Designing an antibody Fv against Bacillus licheniformis UPF0180 protein BLi01634/BL05144

Target sequence: MSKKIGIEQSLSDVEAALKEKGYEVVTMKTEDDAKGCDCCVVTGLDTDMLGISDTMTGASVIQATGLTADEICQQVEQKLQ

Starting Fv: VH: QVQLQESGPGLVKPSETLSLTCTVSGFSVSSYNWHWVRQAPGKGLEWLGVILTTGITFYNTPFTSRLTISVDTSKNQFSLKLSSVTAADTAVYYCARIDDGGFDHWGQGTLVTVSS VL: EIVLTQSPDFQSVTPKEKVTITCRASQSVYSILHWYQQKPDQSPKLLIKHASTLQSGIPSRFSGSGSGTDFTLTINSLEAEDAATYYCQQDFSSPRTFGQGTKLEIK

In silico complex, binder last:
Amino acid sequence: MSKKIGIEQSLSDVEAALKEKGYEVVTMKTEDDAKGCDCCVVTGLDTDMLGISDTMTGASVIQATGLTADEICQQVEQKLQ
Amino acid sequence: QVQLQESGPGLVKPSETLSLTCTVSGFSVSSYNWHWVRQAPGKGLEWLGVILTTGITFYNTPFTSRLTISVDTSKNQFSLKLSSVTAADTAVYYCARIDDGGFDHWGQGTLVTVSS
Amino acid sequence: EIVLTQSPDFQSVTPKEKVTITCRASQSVYSILHWYQQKPDQSPKLLIKHASTLQSGIPSRFSGSGSGTDFTLTINSLEAEDAATYYCQQDFSSPRTFGQGTKLEIK
Repeated sequence: MSKKIGIEQSLSDVEAALKEKGYEVVTMKTEDDAKGCDCCVVTGLDTDMLGISDTMTGASVIQATGLTADEICQQVEQKLQ
Repeated sequence: QVQLQESGPGLVKPSETLSLTCTVSGFSVSSYNWHWVRQAPGKGLEWLGVILTTGITFYNTPFTSRLTISVDTSKNQFSLKLSSVTAADTAVYYCARIDDGGFDHWGQGTLVTVSS
Repeated sequence: EIVLTQSPDFQSVTPKEKVTITCRASQSVYSILHWYQQKPDQSPKLLIKHASTLQSGIPSRFSGSGSGTDFTLTINSLEAEDAATYYCQQDFSSPRTFGQGTKLEIK
């Protein structure tokens, strides 16, 4: 089964990079969109995503500020093991 | 008003370990990801590596066996150790931070010369 | 690793003129490309982030454009203080890489 990565809407360039690397990626527009994702990638800059947390989603949360797509991918892989 | 300041010896002998410290003012060192970048005299910029808030490190490929980046929260510092140096490691070394894209905070840089 | 190639390596320019510097990536970096100014014996200074966003405190005569592989830094009316070396840099893929630099001098 493929793993689903939720990504904050403000991270569109990072989203494209993750998709190019072969991940299944969905854009999160609201906190409800984080449900059903195995991992969430956020910066905290999107007001609709403020307050998203591990306890809220049941998924790992990765702070993406200043990270390359490769660094995000490696953290995602670590979290999804 | 983040301020970054590099410190360490300006002269290192070949085959020894280059060791630098960056002192962080204005913010906790544990709250951000921290980078090292260097510039050989008259040359361009070369990214060396980063340490994340989680303690995870990423190093540029040629340095994976020689480079260690670490954090000392009690002194609000992060550091660089580069082992087995040669003349090719002579450069100005910068500590740096990325907020939301690009290096927007830099130390003033410190020249390290590798010479016998 | 992504190679960034700047053009020209060097340019001697007259004040008030428009200057363009290009940066070409060996593969797409989307818009994850930044521009820096560096004066002698100084740290680099971030000018433009994410291809086109002007960093706070940078004069509006600086602008950036492009996406994918081809990027341009423009100085619309060159000032004497703009004599410096300019670098592009990508954050799309590890390792982060810089262009070789473009040195601008005032005639």

The site includes the target loop from A64 to T68 and the following helix, which carries A69, acidic D70 and E71, and Q74, Q75 and K79. Target D13, L45 and Q63 also belong to it. H: and L: mark the binder's heavy and light chains, each numbered sequentially, and unprefixed residues are the target's. All structures and outcomes here are computed predictions, and none has been confirmed by experiment.

Trial 1. With H:F58I, H:D100R and L:Y30I, the design underperforms the start in silico. These mutations touch CDR-H2, CDR-H3 and CDR-L1, but neither design is placed reliably on the target, so contacts cannot explain the difference. The start remains the running best.

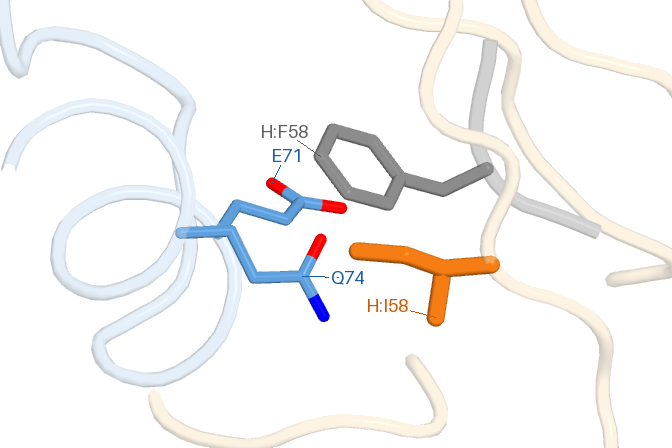
H:F58I beside target E71 and Q74, with the old side chain gray, the new one orange and target residues blue. The close-ups each come from a single predicted structure, whose polar contacts are dashed; some don't hold up in repeat predictions, and the text doesn't count them.

Trial 2. The combination H:N33I, H:T54Y and L:Y30A also underperforms. The Fv still has no dependable orientation, which leaves the cause open, and the mutations are dropped.

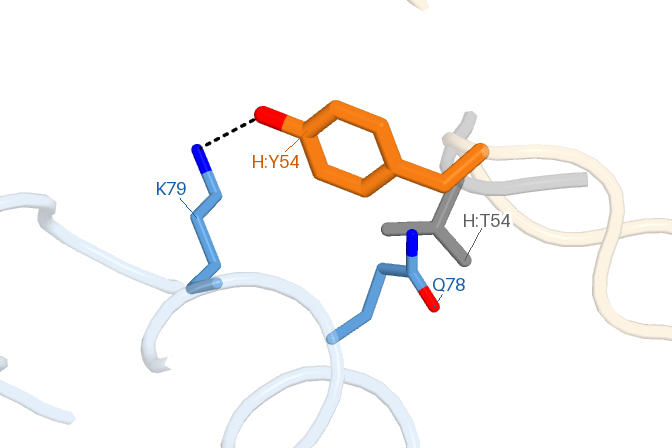
H:T54Y near target Q78 and K79, with the old binder overlaid on the new pose.

Trial 3. L:I32R alone outperforms the start by a wide margin and becomes the running best. The Fv now settles into a defined pose, where this CDR-L1 arginine lies against target D13, forms a salt bridge with it and hydrogen bonds to the L67 backbone. Isoleucine can make neither polar interaction, so the long, positive side chain probably helps by tying two parts of the site together.

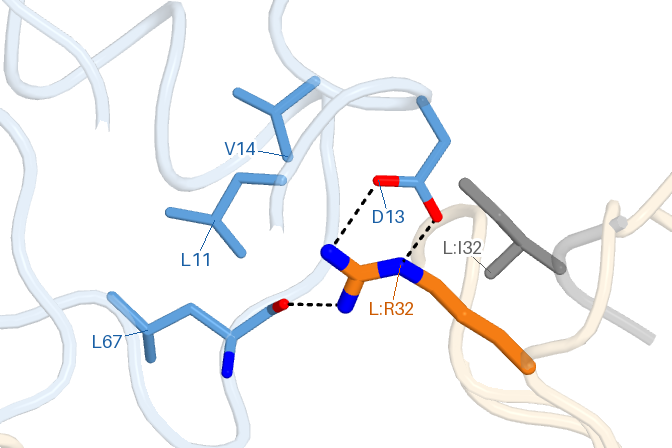
L:I32R with target L11, D13, V14 and L67.

Trial 4. L:Y30R performs on a par with the running best and is not kept. Arginine rests against target D13 as tyrosine does, without adding a salt bridge. Small heavy chain gains accompany the loss of L:R32 packing on D13. A second positive charge here seems to add little.

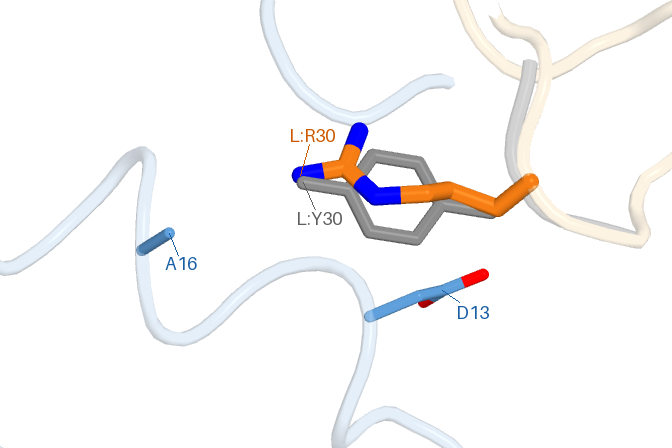
L:Y30R with target D13 and A16.

Trial 5. L:R96Q, in CDR-L3, makes no appreciable difference, so arginine stays. Glutamine retains the hydrogen bond to the target G66 backbone but gives up T68 packing and the E71 salt bridge. Those contacts may be dispensable, or offset by new ones from H:Y32 to T65 and from H:N33 to Q63 and T65.

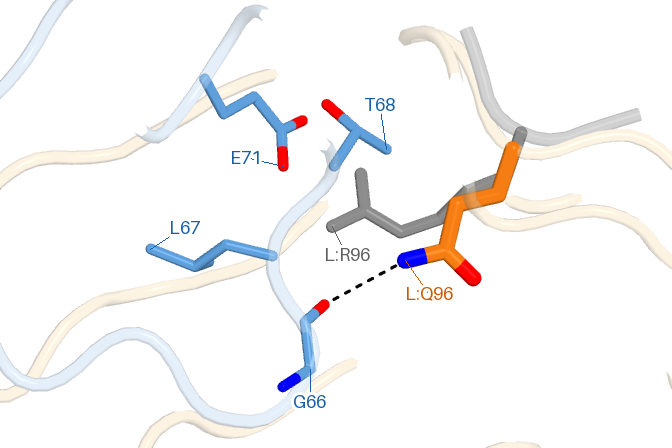
L:R96Q with target G66, L67, T68 and E71.

Trial 6. Together, H:W34S, H:F58Y and H:D100E roughly match the running best and are set aside. Neither residue at H:34 makes a steady target contact, and glutamate at H:100 meets L45 as aspartate does. The tyrosine exchanges Q74 packing for a hydrogen bond to the E71 backbone.

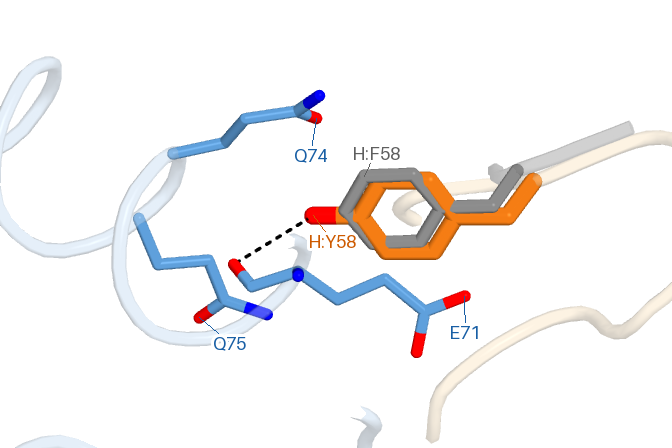
H:F58Y with target E71, Q74 and Q75.

Trial 7. H:F58Y by itself comes out about even and is not adopted. The ring still sits against target E71 but loses Q74, while H:N33 gains a bond to the T65 backbone. The added hydroxyl alone brings no evident benefit.

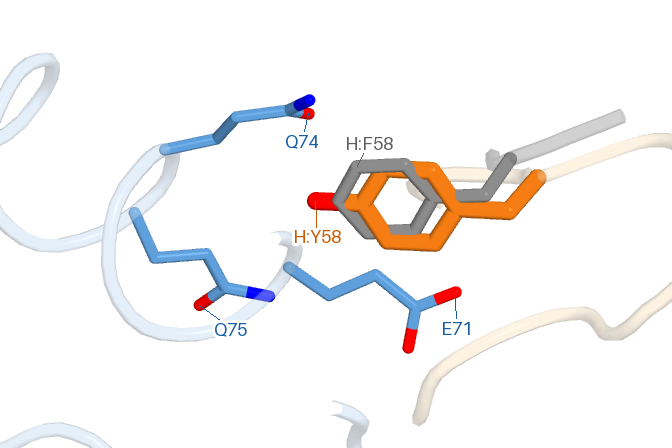
H:F58Y beside target E71, Q74 and Q75.

Trial 8. The CDR-H2 set H:T54D, H:I56T and H:F58Y outperforms the running best in silico, and all three carry forward. The tyrosine keeps E71 packing and now hydrogen bonds to target Q75. Position H:56 only grazes Q75 and Q78, before and after. Aspartate at H:54 extends a faint Q75 contact to Q78 and K79, whose positive charge may suit it. Since tyrosine alone is neutral, the gain likely needs at least one of its companions.

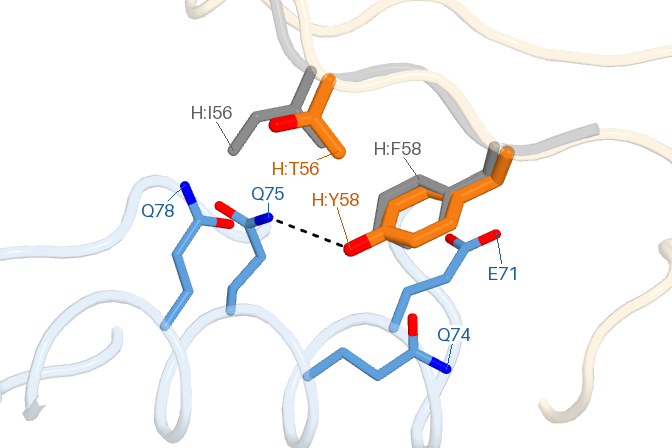
H:F58Y and H:I56T with target E71, Q74, Q75 and Q78.

Trial 9. H:L52M leaves performance essentially unchanged, and leucine is retained. Both side chains nestle against target L67 and Q75, suggesting that either hydrophobic residue fills this space adequately.

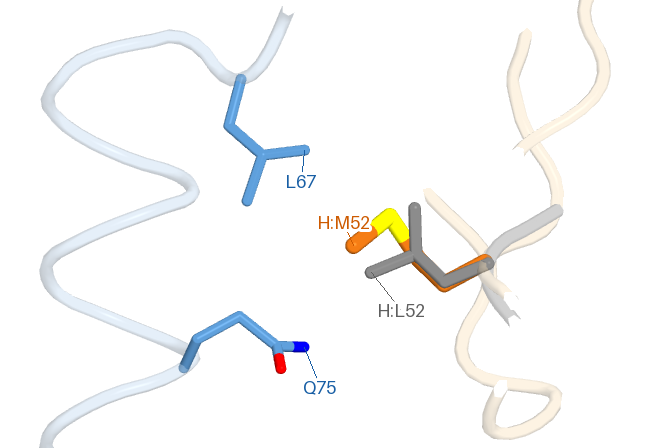
H:L52M with target L67 and Q75.

Trial 10. A variant carrying H:Y58N, H:D100T and L:R32H underperforms and is discarded. Histidine hydrogen bonds to target D13 but, being shorter and mostly neutral, loses the salt bridge and the L67 backbone bond. Asparagine bonds to E71 instead of Q75, and threonine only brushes L45 and T65. Losing the arginine is a plausible cause, though the three effects cannot be separated.

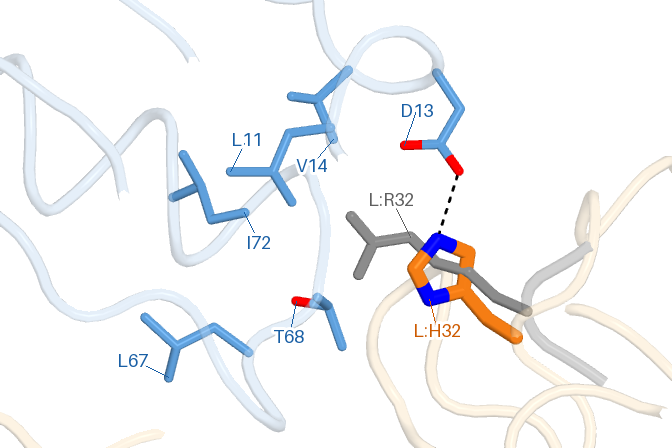
L:R32H with target L11, D13, V14, L67, T68 and I72.

Trial 11. H:T56I, L:F92Y and L:S94T finish about level with the running best, which stands. Tyrosine preserves the ring's contacts with target D13 and A69 and adds a bond to the D13 backbone. Threonine replaces T68 packing with hydrogen bonds to T68 and E71, while H:56 stays peripheral. The extra polar bonds may merely repay the cost of displacing water.

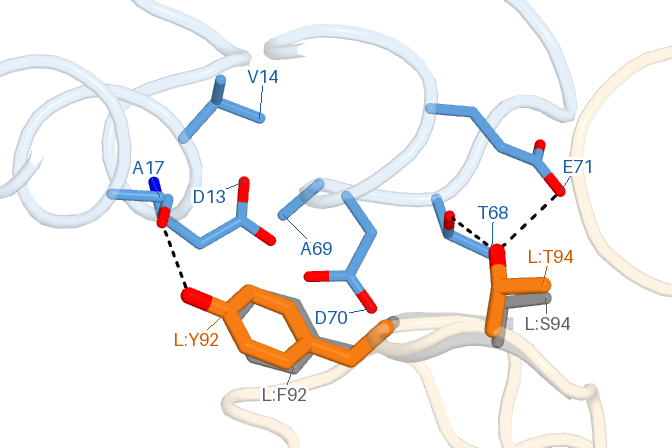
L:F92Y and L:S94T with target D13, V14, A17, T68, A69, D70 and E71.

Trial 12. With H:L52T, H:Y58N and L:R96L, the design underperforms severely and is rejected. It no longer adopts a reliable pose. The replaced residues had covered target L67, T68, E71 and Q75, and leucine at L:96, unlike arginine or glutamine, cannot hydrogen bond to the G66 backbone. Removing so much together probably undermines the interface, but no single mutation can be blamed.

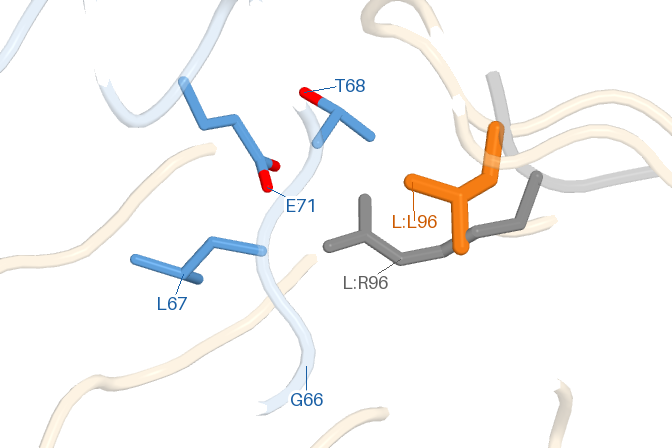
L:R96L with target G66, L67, T68 and E71.

Trial 13. L:Y30E, L:D91L and L:F92W together outperform the running best and replace it. Leucine fits against target G66, where aspartate only skimmed the loop, and tryptophan maintains the contacts with D13 and A69. Glutamate at L:30 gives up tyrosine's D13 contact. Elsewhere, H:Y32 meets T65 and H:N33 bonds to the Q63 and T65 backbones. A snugger fit around the loop may explain the shared gain.

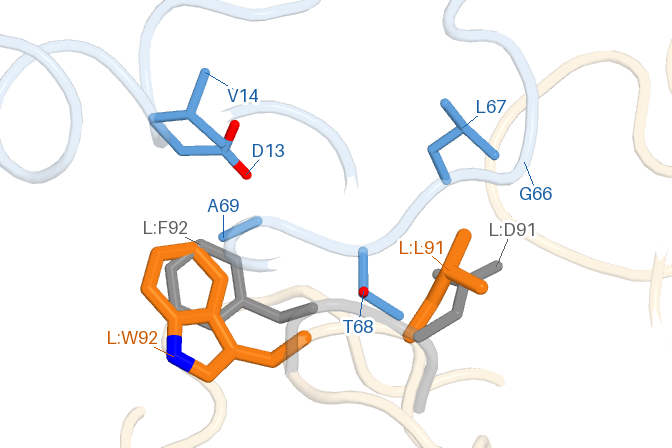
L:F92W and L:D91L with target D13, V14, G66, L67, T68 and A69.

Trial 14. H:N33L, H:T53W and L:W92T underperform by a large margin and are not kept. Leucine touches target L67 but forfeits asparagine's bonds to the Q63 and T65 backbones. Threonine keeps the main-chain bond to A69 yet loses the ring's packing on D13 and A69. Tryptophan at H:53 reaches I62 as well as Q63, which apparently fails to compensate.

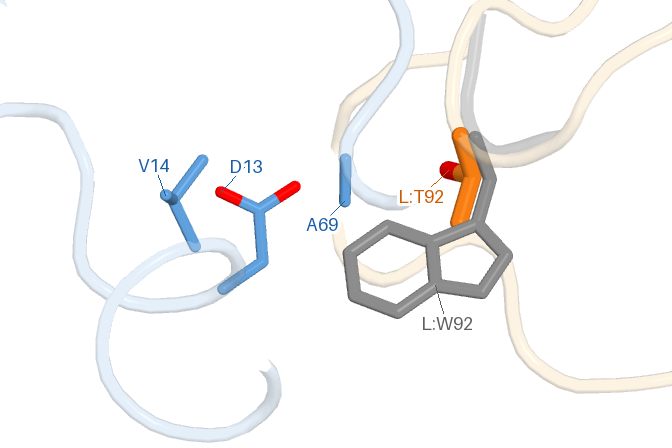
L:W92T with target D13, V14 and A69.

Trial 15. The single reversion L:W92F underperforms in silico, so tryptophan stays. Phenylalanine holds on to target A69 but no longer lies against D13, and L:E30 now sits close to that like-charged residue. Tryptophan therefore matters in this background, perhaps because its larger ring covers D13 and helps keep the two acids apart.

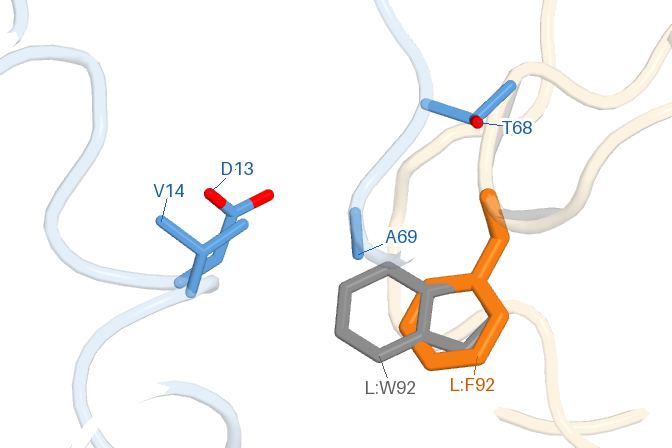
L:W92F with target D13, V14, T68 and A69.

The overall best is the trial 13 design, which far outperforms the start in silico. It carries H:T54D, H:I56T, H:F58Y, L:Y30E, L:I32R, L:D91L and L:F92W.

Final Fv: VH: QVQLQESGPGLVKPSETLSLTCTVSGFSVSSYNWHWVRQAPGKGLEWLGVILTDGTTYYNTPFTSRLTISVDTSKNQFSLKLSSVTAADTAVYYCARIDDGGFDHWGQGTLVTVSS VL: EIVLTQSPDFQSVTPKEKVTITCRASQSVESRLHWYQQKPDQSPKLLIKHASTLQSGIPSRFSGSGSGTDFTLTINSLEAEDAATYYCQQLWSSPRTFGQGTKLEIK

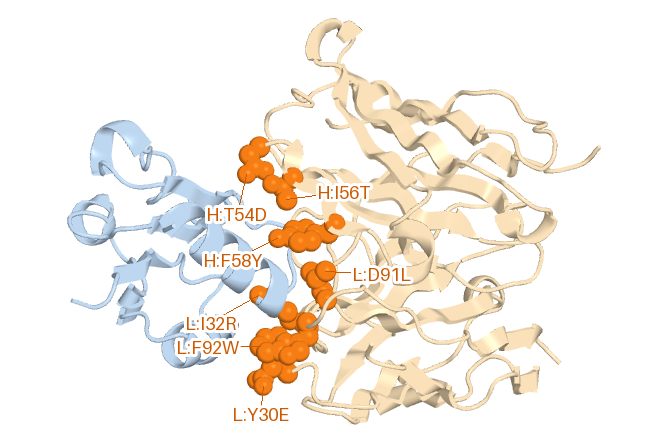
The whole final complex, with the target pale blue, the binder pale orange and side chains that differ from the start as orange spheres.

The predictions most clearly favor arginine at L:32, linking target D13 to the L67 backbone, and a large aromatic at L:92, preferably tryptophan, across D13 and A69. Around the target loop, they favor backbone hydrogen bond partners, namely asparagine at H:33 and arginine or glutamine at L:96, with leucine at L:91 against G66. Toward the helix, the favored arrangement has leucine or methionine at H:52, an aromatic at H:58 against E71, and aspartate at H:54, which forms a salt bridge with K79 in the final model. These loop and helix preferences rest largely on combined mutations, so they are less certain.

The predictions disfavor shrinking L:92, as well as combinations that remove L:R32, strip the H:58 ring or put hydrophobic residues at H:33 or L:96. Simply adding hydrogen bonds, or another positive charge near D13, brings no gain in predicted binding.